# Fitting a minibinder to a peptidase C39-like domain

How can a small helical protein cover exposed aromatic and aliphatic side chains while satisfying the polar backbone between them? That is the problem posed by this loop-rich site on a peptidase C39-like domain-containing protein from Eubacteriales. All structures and binding outcomes here come from computation, not measurement.

Target: MKREFIYGQCNNPISQLCYGKSRKPVSKVGCGVVALYNALVFKGIDAEFSDLLRAMEKLGMPWLFGVFGTKPFGLKRYFKKNNIPFKNYISVKHFKNSLTDGKIGIVCAWNKGFRGLHFYCICSENGEYRSMNFVSSDQALSFDLLQITPMRFVTGYIL

Starting binder, 65 residues: DRERLRRRYRRLAPTATLSTVERAARDRARLAGGVSERGVVRFARRMARVAGPRRALREFADQFL

A model of the two together, with the target as the first chain:
Amino acid sequence: MKREFIYGQCNNPISQLCYGKSRKPVSKVGCGVVALYNALVFKGIDAEFSDLLRAMEKLGMPWLFGVFGTKPFGLKRYFKKNNIPFKNYISVKHFKNSLTDGKIGIVCAWNKGFRGLHFYCICSENGEYRSMNFVSSDQALSFDLLQITPMRFVTGYIL
Amino acid sequence: DRERLRRRYRRLAPTATLSTVERAARDRARLAGGVSERGVVRFARRMARVAGPRRALREFADQFL
């Protein structure tokens, strides 16, 4: 079964689903689950978004009742439980150098102002980088790796 | 090193104050070249406001250290 990517967490129909005990909508706190979903779709692993959202709740991945979205290092718990190969990076330099064609990356970074965190995907194909949900969109957007700054980098995953 | 810091701040979490949380944030920022110390401290303070300093420190150590 072929699944479509979710290019933006504000996009219908997923934007209004709730995440965590705070019951905040995916449009505000769901970026970690969106990034996980897109990575699984990229790897050809069948995943229905709402099932994934509930699985992440069951694993305890909503951070502080979901107020802060998804635990930054919580994605490794999902990958390990489901036997999905990955590498986790704390160095932005190593992350960028390892993000080669045919791979998908997930970035977790503080937003400007450091009030919250954002998760998004980056993939590379034919030497060109595209992002999903770096900003909410209807399609993957061309992406410059220089936008990943050390100043706000929390962690990255490559599958 | 990060693992040593994580163990230290996990041990301190049951008695943590806001000052303890801020110290953990500064230590985290200093581990990574280029990371904004003021920014990480600001974020950690928000965690402490939402969840109290004890839970905030445990969560901070688990996720950032």

Each design is compared with the template, the best binder so far. Target residues are labelled as such; all others belong to the binder.

## p.Val40Tyr + p.Arg46Phe + p.Gln63Phe

Problem: Val40 touches target Trp110. Arg46 and Gln63 hydrogen-bond to the backbone of target Arg115 and Phe73, respectively. Is this design predicted to bind worse than the template?

Solution: Yes, far worse. No reliable pose emerges, so contacts cannot show which of the new rings is responsible.

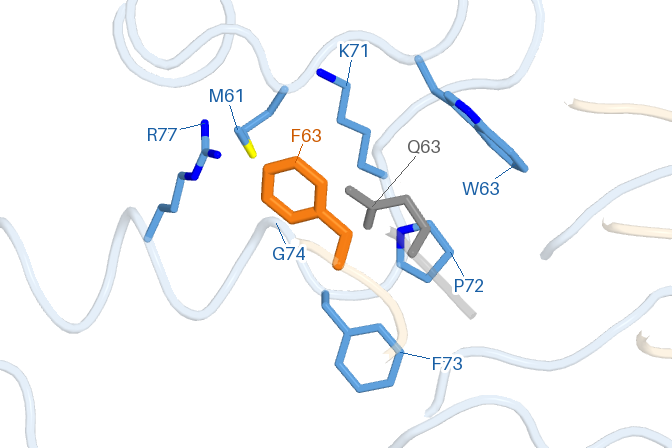
The p.Gln63Phe swap near target Trp63, Lys71, Pro72 and Phe73, with the old side chain gray, the new orange and the target blue. The close-ups each come from a single predicted structure, whose polar contacts are dashed; the description keeps to bonds found in a majority of the models.

## p.Gly33Val + p.Phe43Tyr + p.Arg55Tyr

Problem: Gly33 grazes target Pro150, Phe43 nestles among target Trp63, Phe68 and Trp110, and Arg55 meets target Leu64 and Phe65. True or false: these swaps cost predicted binding.

Solution: True, and the pose changes. Val33 grazes target Ile90, while Tyr55 keeps its neighbours and hydrogen-bonds to the target Leu64 backbone. Tyr43 trades its packing for a hydrogen bond to target Trp63, perhaps a poor exchange.

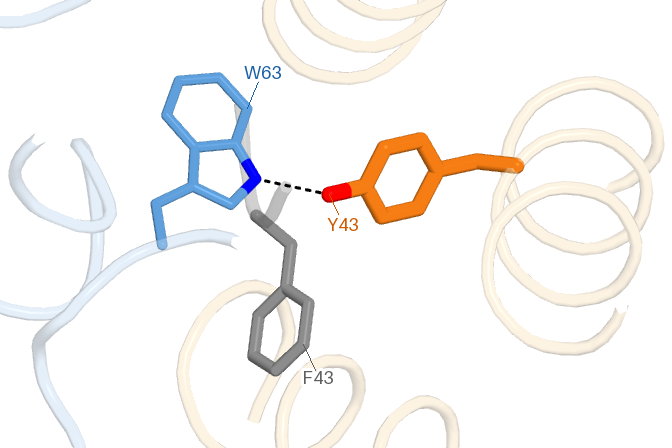
The p.Phe43Tyr swap beside target Trp63, with the old binder overlaid on the new pose.

## p.Gly39Thr + p.Val40Tyr + p.Arg46Ile

Problem: In helix 3, Gly39 skims target Phe114, Val40 meets target Trp110, and Arg46 contacts target Phe68 and Arg115. Do these swaps improve the modelled fit?

Solution: No, predicted binding worsens greatly, leaving no trustworthy pose. Added bulk at positions 39 and 40 may crowd the interface.

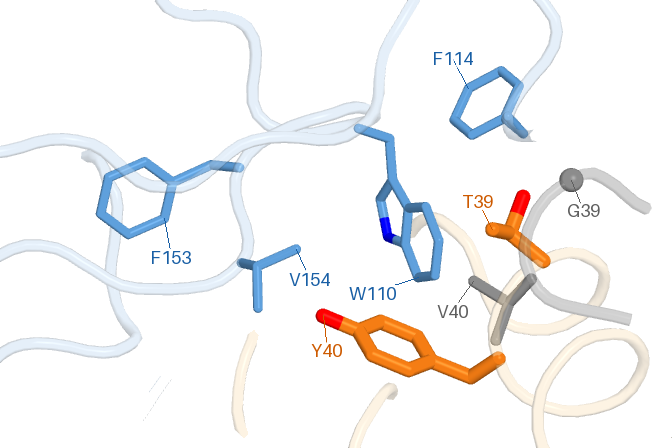
The p.Val40Tyr + p.Gly39Thr swaps near target Trp110 and Phe114.

## p.Arg42Pro + p.Arg55His + p.Glu59Arg

Problem: Arg42 hydrogen-bonds to the target Gly113 backbone and Glu59 to target Trp63, while Arg55 lies against target Leu64 and Phe65. Is computed binding worse than the template's?

Solution: Yes, much worse, and the binder's placement is uncertain. Proline may disrupt helix 3, though the other swaps could also contribute.

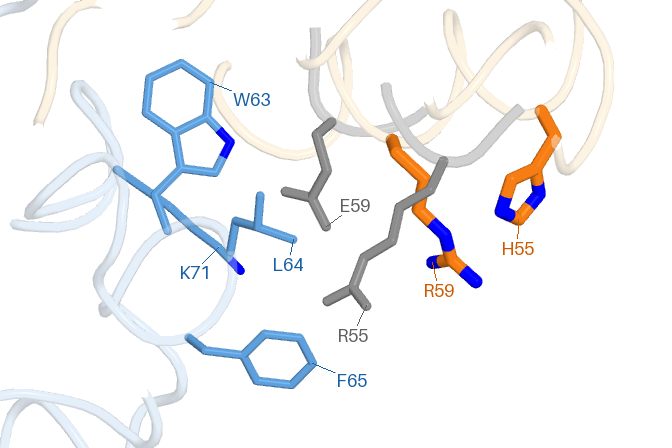
The p.Glu59Arg + p.Arg55His swaps near target Trp63, Leu64, Phe65 and Lys71.

## p.Val40Ala + p.Gln63Glu

Problem: Val40 touches target Trp110, and Gln63 in helix 4 contacts target Trp63, Lys71, Pro72 and Phe73. True or false: this pair weakens predicted binding.

Solution: True. Glu63 preserves glutamine's contacts, but Ala40 has no steady partner. Shortening the side chain at position 40 is a plausible cause, though it is not tested alone.

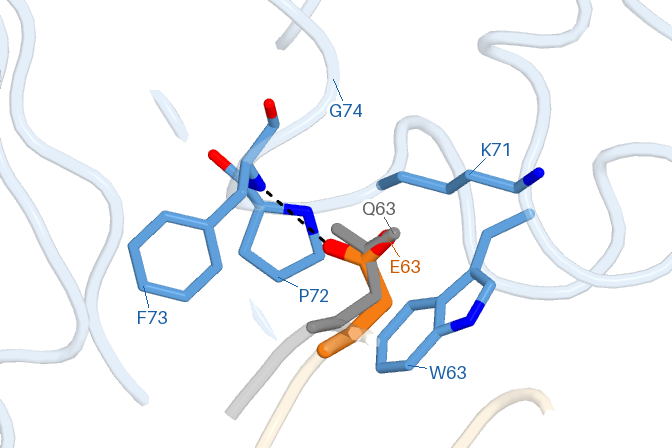
The p.Gln63Glu swap near target Trp63, Lys71, Pro72 and Phe73.

## p.Phe43Val

Problem: Phe43 in helix 3 sits against target Trp63, Phe68, Trp110 and Arg115 through Leu117. Does valine improve modelled complementarity?

Solution: No, predicted binding falls sharply. Val43 reaches only target Trp110, Arg46 loses its hydrogen bond, and Ala51 leaves target Leu64. Valine is hydrophobic but apparently too small for this pocket.

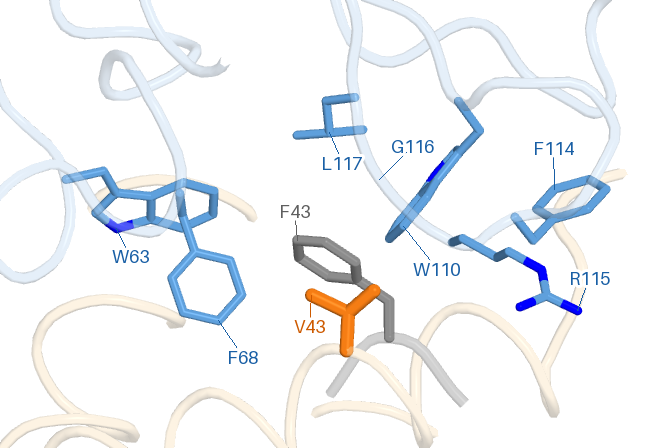
The p.Phe43Val swap among target Trp63, Phe68 and Trp110.

## p.Phe43Gln

Problem: Phe43 presents a flat, nonpolar ring to the same aromatic cluster. Is the glutamine design expected to bind worse than the template?

Solution: Yes, far worse. Gln43 retains only target Phe68 and Trp110, and Arg46 again loses its hydrogen bond. A flexible polar amide probably cannot replace the ring's broad packing surface.

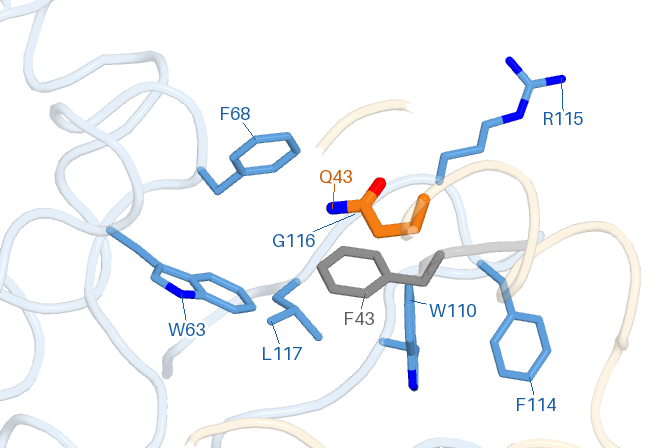
The p.Phe43Gln swap among target Trp63, Phe68 and Trp110.

## p.Arg28Tyr

Problem: Arg28 in helix 2 only brushes target Trp110, Phe153 and Val154. True or false: tyrosine here costs predicted binding.

Solution: False; predicted binding improves, and this becomes the template. Tyr28 rests against target Trp110 and hydrogen-bonds to it, suggesting that a ring with a hydroxyl suits the indole. Contact with target Leu117 passes from Phe43 to Phe64.

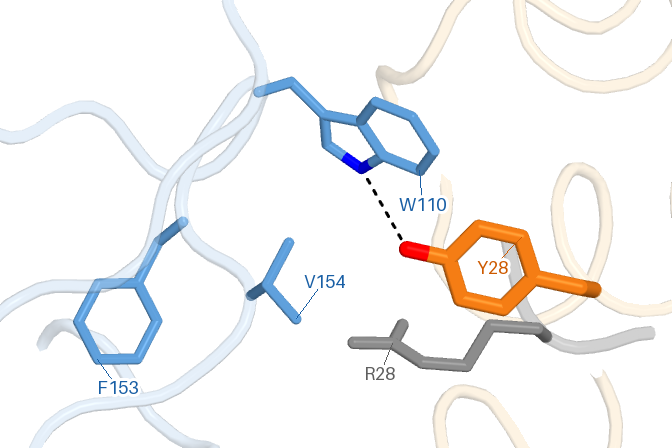
The p.Arg28Tyr swap near target Trp110, Phe153 and Val154.

## p.Val35Pro + p.Ser36Pro + p.Gln63Glu

Problem: Loop residues Val35 and Ser36 touch target Phe114, with Val35 also reaching target Met151. Gln63 hydrogen-bonds to the target Phe73 backbone. Do these swaps improve the computed fit?

Solution: Yes, predicted binding improves, and all three enter the template. Both prolines meet target Phe114 and Glu63 keeps glutamine's contacts, although Tyr28 and Val40 leave target Trp110. The prolines may stiffen the loop, and glutamate may complement target Lys71; their effects are not separated.

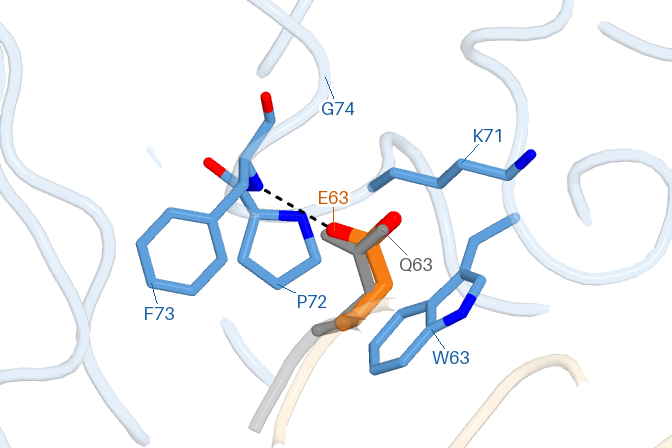
The p.Gln63Glu swap beside target Trp63, Lys71, Pro72 and Phe73.

## p.Val50Tyr + p.Leu65Phe

Problem: Val50 in helix 3 touches target Val67 and Phe68, while terminal Leu65 has no steady partner. Is this design predicted to bind worse than the template?

Solution: No, better, and both swaps carry forward. Tyr50 additionally reaches target Phe65, whereas the binder's own Phe65 makes no lasting contact. Val40 regains target Trp110, Pro35 leaves target Phe114, and Glu59 loses a salt bridge to target Lys71. Wider hydrophobic coverage may explain the gain, but neither swap is tested alone.

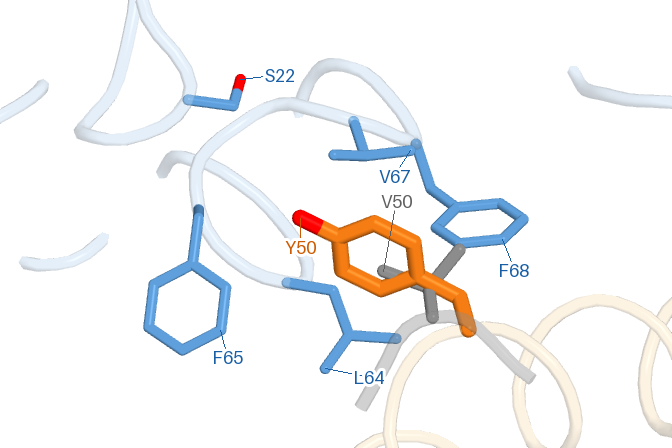
The p.Val50Tyr swap near target Phe65, Val67 and Phe68.

## p.Phe43Trp + p.Phe60Met + p.Phe64Trp

Problem: Phe43 fills the aromatic pocket, Phe60 grazes target Trp63, and Phe64 meets target Trp63, Pro72, Trp110 and Val154. True or false: these swaps reduce modelled binding.

Solution: True, by a large margin. Trp43 keeps the same neighbours, Met60 has no steady partner, and Trp64 loses target Pro72 and Val154. Pro35 and Val40 leave target Trp110, so the larger rings may distort the fit.

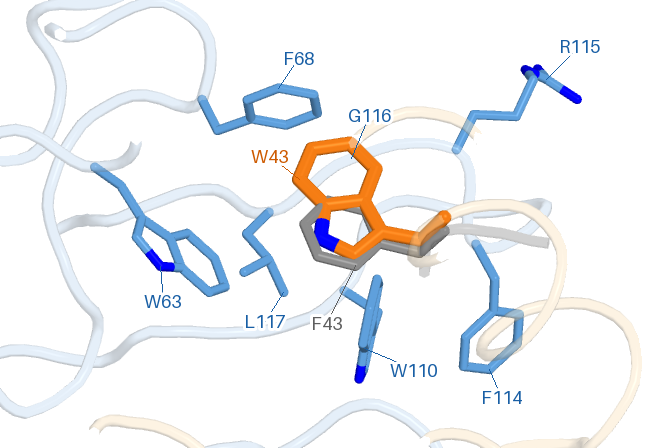
The p.Phe43Trp swap among target Trp63, Phe68 and Trp110.

## p.Arg2Val + p.Gly34Trp

Problem: Arg2 skims target Ile90, and loop residue Gly34 skims target Pro150 and Met151. Does this pair improve modelled complementarity?

Solution: No, predicted binding worsens. Val2 has no steady partner, while Trp34 reaches target Trp110, Phe114 and Met151 through Phe153. Losses elsewhere may outweigh this, as Pro35 and Val40 leave target Trp110 and Tyr50 leaves target Phe68.

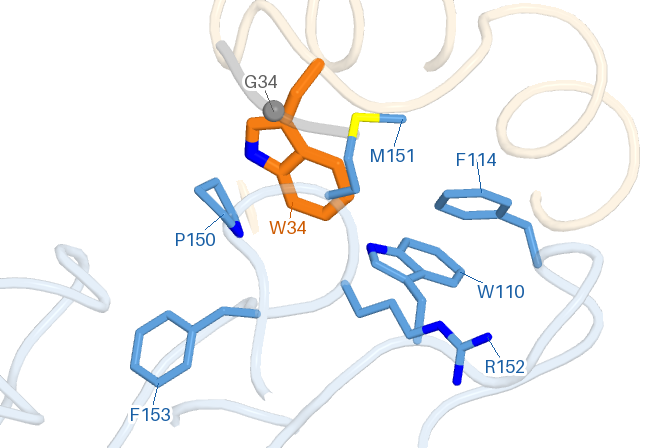
The p.Gly34Trp swap near target Trp110, Phe114, Met151 and Phe153.

## p.Arg46Glu + p.Arg55Leu + p.Phe64Val

Problem: Arg46 hydrogen-bonds to the target Arg115 backbone, Arg55 touches target Phe65, and Phe64 spans target Trp63 and Trp110. Is computed binding worse than the template's?

Solution: Yes, far worse, with no dependable pose. Losing a hydrogen-bond donor at position 46 and a ring at 64 could both matter.

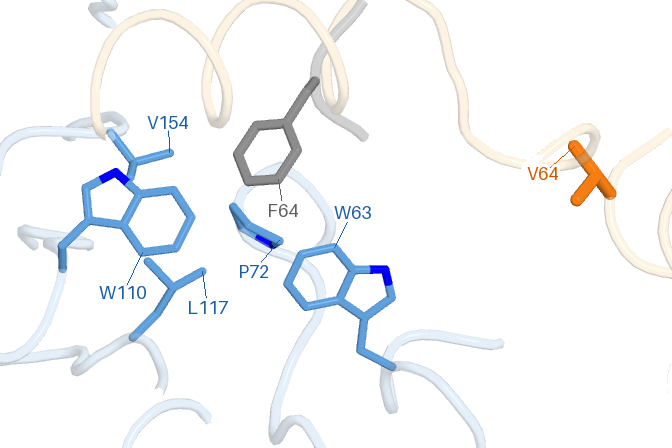
The p.Phe64Val swap near target Trp63, Pro72, Trp110 and Val154, overlaid on the earlier design's pose.

## p.Arg46Lys

Problem: Arg46 lies along target Phe68 and hydrogen-bonds to the target Arg115 backbone. True or false: lysine costs predicted binding.

Solution: False; predicted binding is about the same, and the template keeps arginine. Lys46 makes both contacts, probably because it too offers a long aliphatic stem ending in a positive donor.

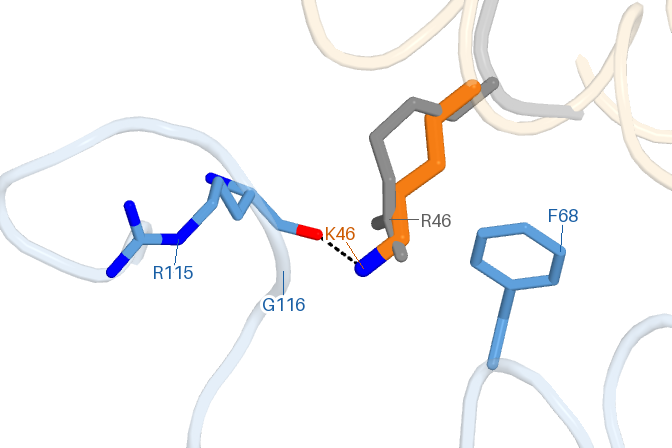
The p.Arg46Lys swap beside target Phe68, Arg115 and Gly116.

## p.Pro35Glu

Problem: In the current template, Pro35 rests on target Trp110. Does glutamate improve the computed fit?

Solution: No, predicted binding worsens. Glu35 finds no stable partner and Phe43 loses target Arg115, although Tyr28 regains target Trp110. Proline's compact, rigid ring probably suits this loop better than a mobile charge.

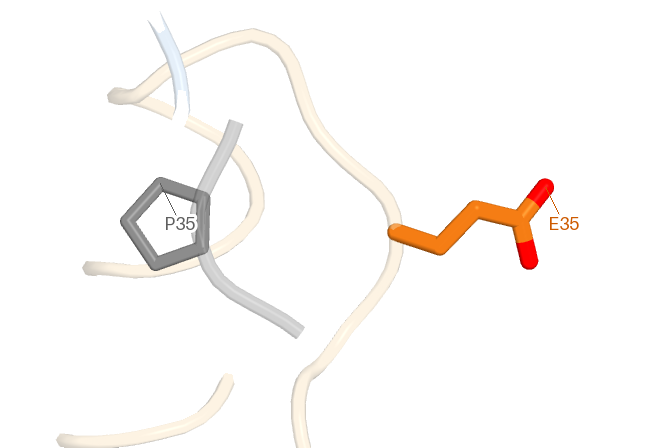
The p.Pro35Glu swap, with the old binder overlaid on the new pose and no target residue close enough to draw.

## p.Glu59Pro + p.Glu63Arg

Problem: Glu59 contacts target Trp63 and Leu64, while Glu63 sits by target Lys71 and hydrogen-bonds to the target Phe73 backbone. Is this design expected to bind worse than the template?

Solution: Yes, much worse. Pro59 touches only target Trp63 and Arg63 only target Phe73, neither with a hydrogen bond. Proline may distort helix 4, and target Lys71 may repel arginine.

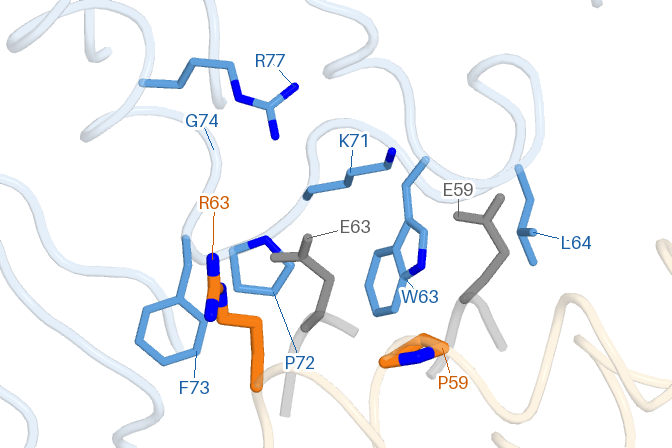
The p.Glu63Arg + p.Glu59Pro swaps near target Trp63, Lys71 and Phe73.

## p.Arg42Ser

Problem: Arg42 in helix 3 hydrogen-bonds to the target Gly113 backbone. True or false: serine weakens modelled binding.

Solution: False; modelled binding is roughly unchanged, and the template stays. Ser42 makes no steady contact, suggesting that the hydrogen bond adds little, perhaps because water can replace it.

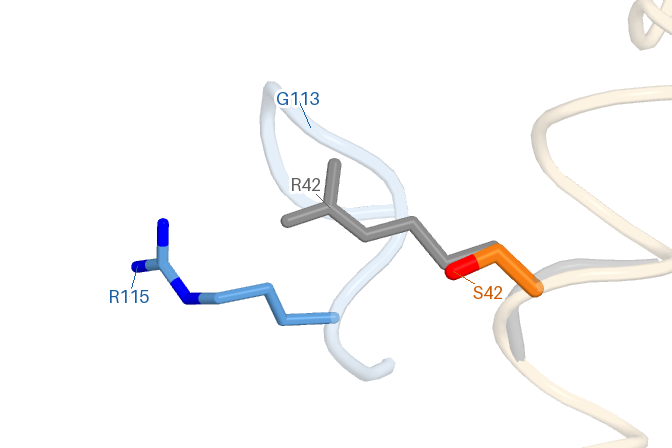
The p.Arg42Ser swap near target Gly113 and Arg115.

## p.Arg2Glu + p.Arg42Glu + p.Glu63Phe

Problem: Arg2 brushes target Ile90, while Arg42 and Glu63 hydrogen-bond to the backbone of target Gly113 and Phe73, respectively. Do these swaps improve modelled complementarity?

Solution: No, predicted binding drops steeply. Neither new glutamate holds a contact. Phe63 still meets target Trp63, Lys71 and Pro72 but lacks the hydrogen bond, a likely cost, though the charge reversals may also hurt.

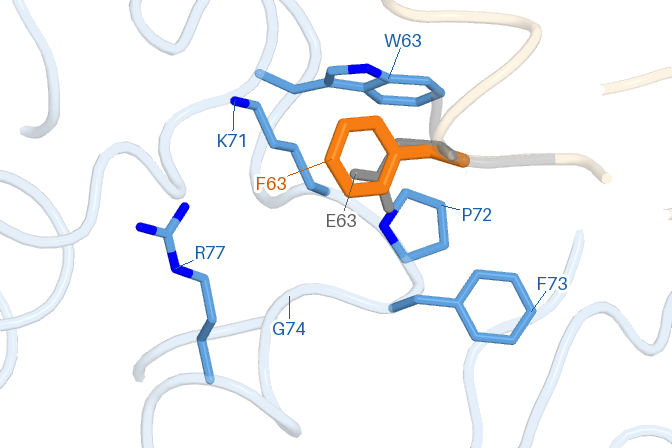
The p.Glu63Phe swap near target Trp63, Lys71, Pro72 and Phe73.

## p.Arg42Glu + p.Met47Thr + p.Glu63Tyr

Problem: Arg42 and Glu63 make those same hydrogen bonds, and Met47 covers target Trp63, Leu64 and Phe68. Is predicted binding worse than the template's?

Solution: Yes, far worse. Glu42 has no steady partner, and Thr47 loses target Trp63. Tyr63 meets target Lys71, Gly74 and Arg77, hydrogen-bonding to the last instead of target Phe73. Reduced packing and the lost backbone bonds may all contribute.

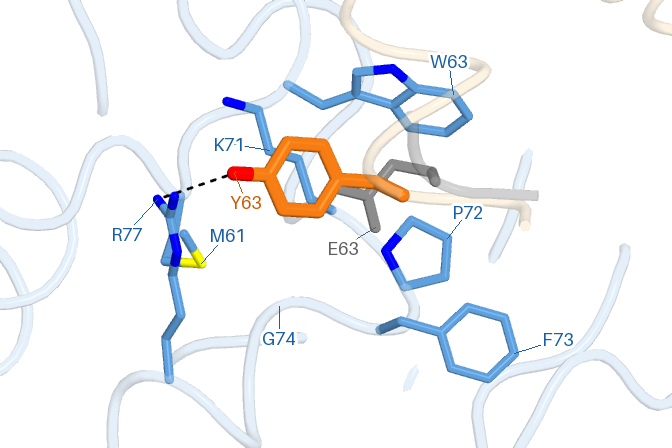
The p.Glu63Tyr swap near target Lys71, Gly74 and Arg77.

## What this target wants from a binder

The best design carries p.Arg28Tyr + p.Val35Pro + p.Ser36Pro + p.Val50Tyr + p.Gln63Glu + p.Leu65Phe and is predicted to bind far better than the start, with a confidently modelled interface.

Final binder: DRERLRRRYRRLAPTATLSTVERAARDYARLAGGPPERGVVRFARRMARYAGPRRALREFADEFF

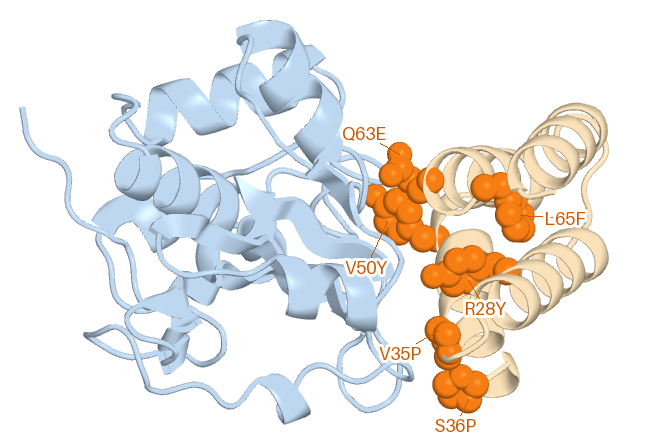
The final complex, with the target pale blue, the binder pale orange and side chains that differ from the start as orange spheres.

The predictions favor a hydrophobic face on helices 3 and 4, with Phe43, Met47 and Phe64 together covering target Trp63, Phe68 and Trp110. The evidence is clearest for phenylalanine at position 43. Around this core they favor valine at 40, prolines at 35 and 36, and tyrosine at 50, though most of these are tested only in combination. Tyrosine at 28 helps when introduced, but its contacts do not persist in the final model.

At the polar edges, the predictions favor a long positive donor at 46, either arginine or lysine, and glutamate or glutamine at 63, each reaching the target backbone. Position 42 tolerates serine. They disfavor a small or polar side chain at 43 and glutamate at 35. Less certainly, they also disfavor proline within the contact helices, aromatics or arginine at 63, and extra bulk that displaces existing packing around target Trp110.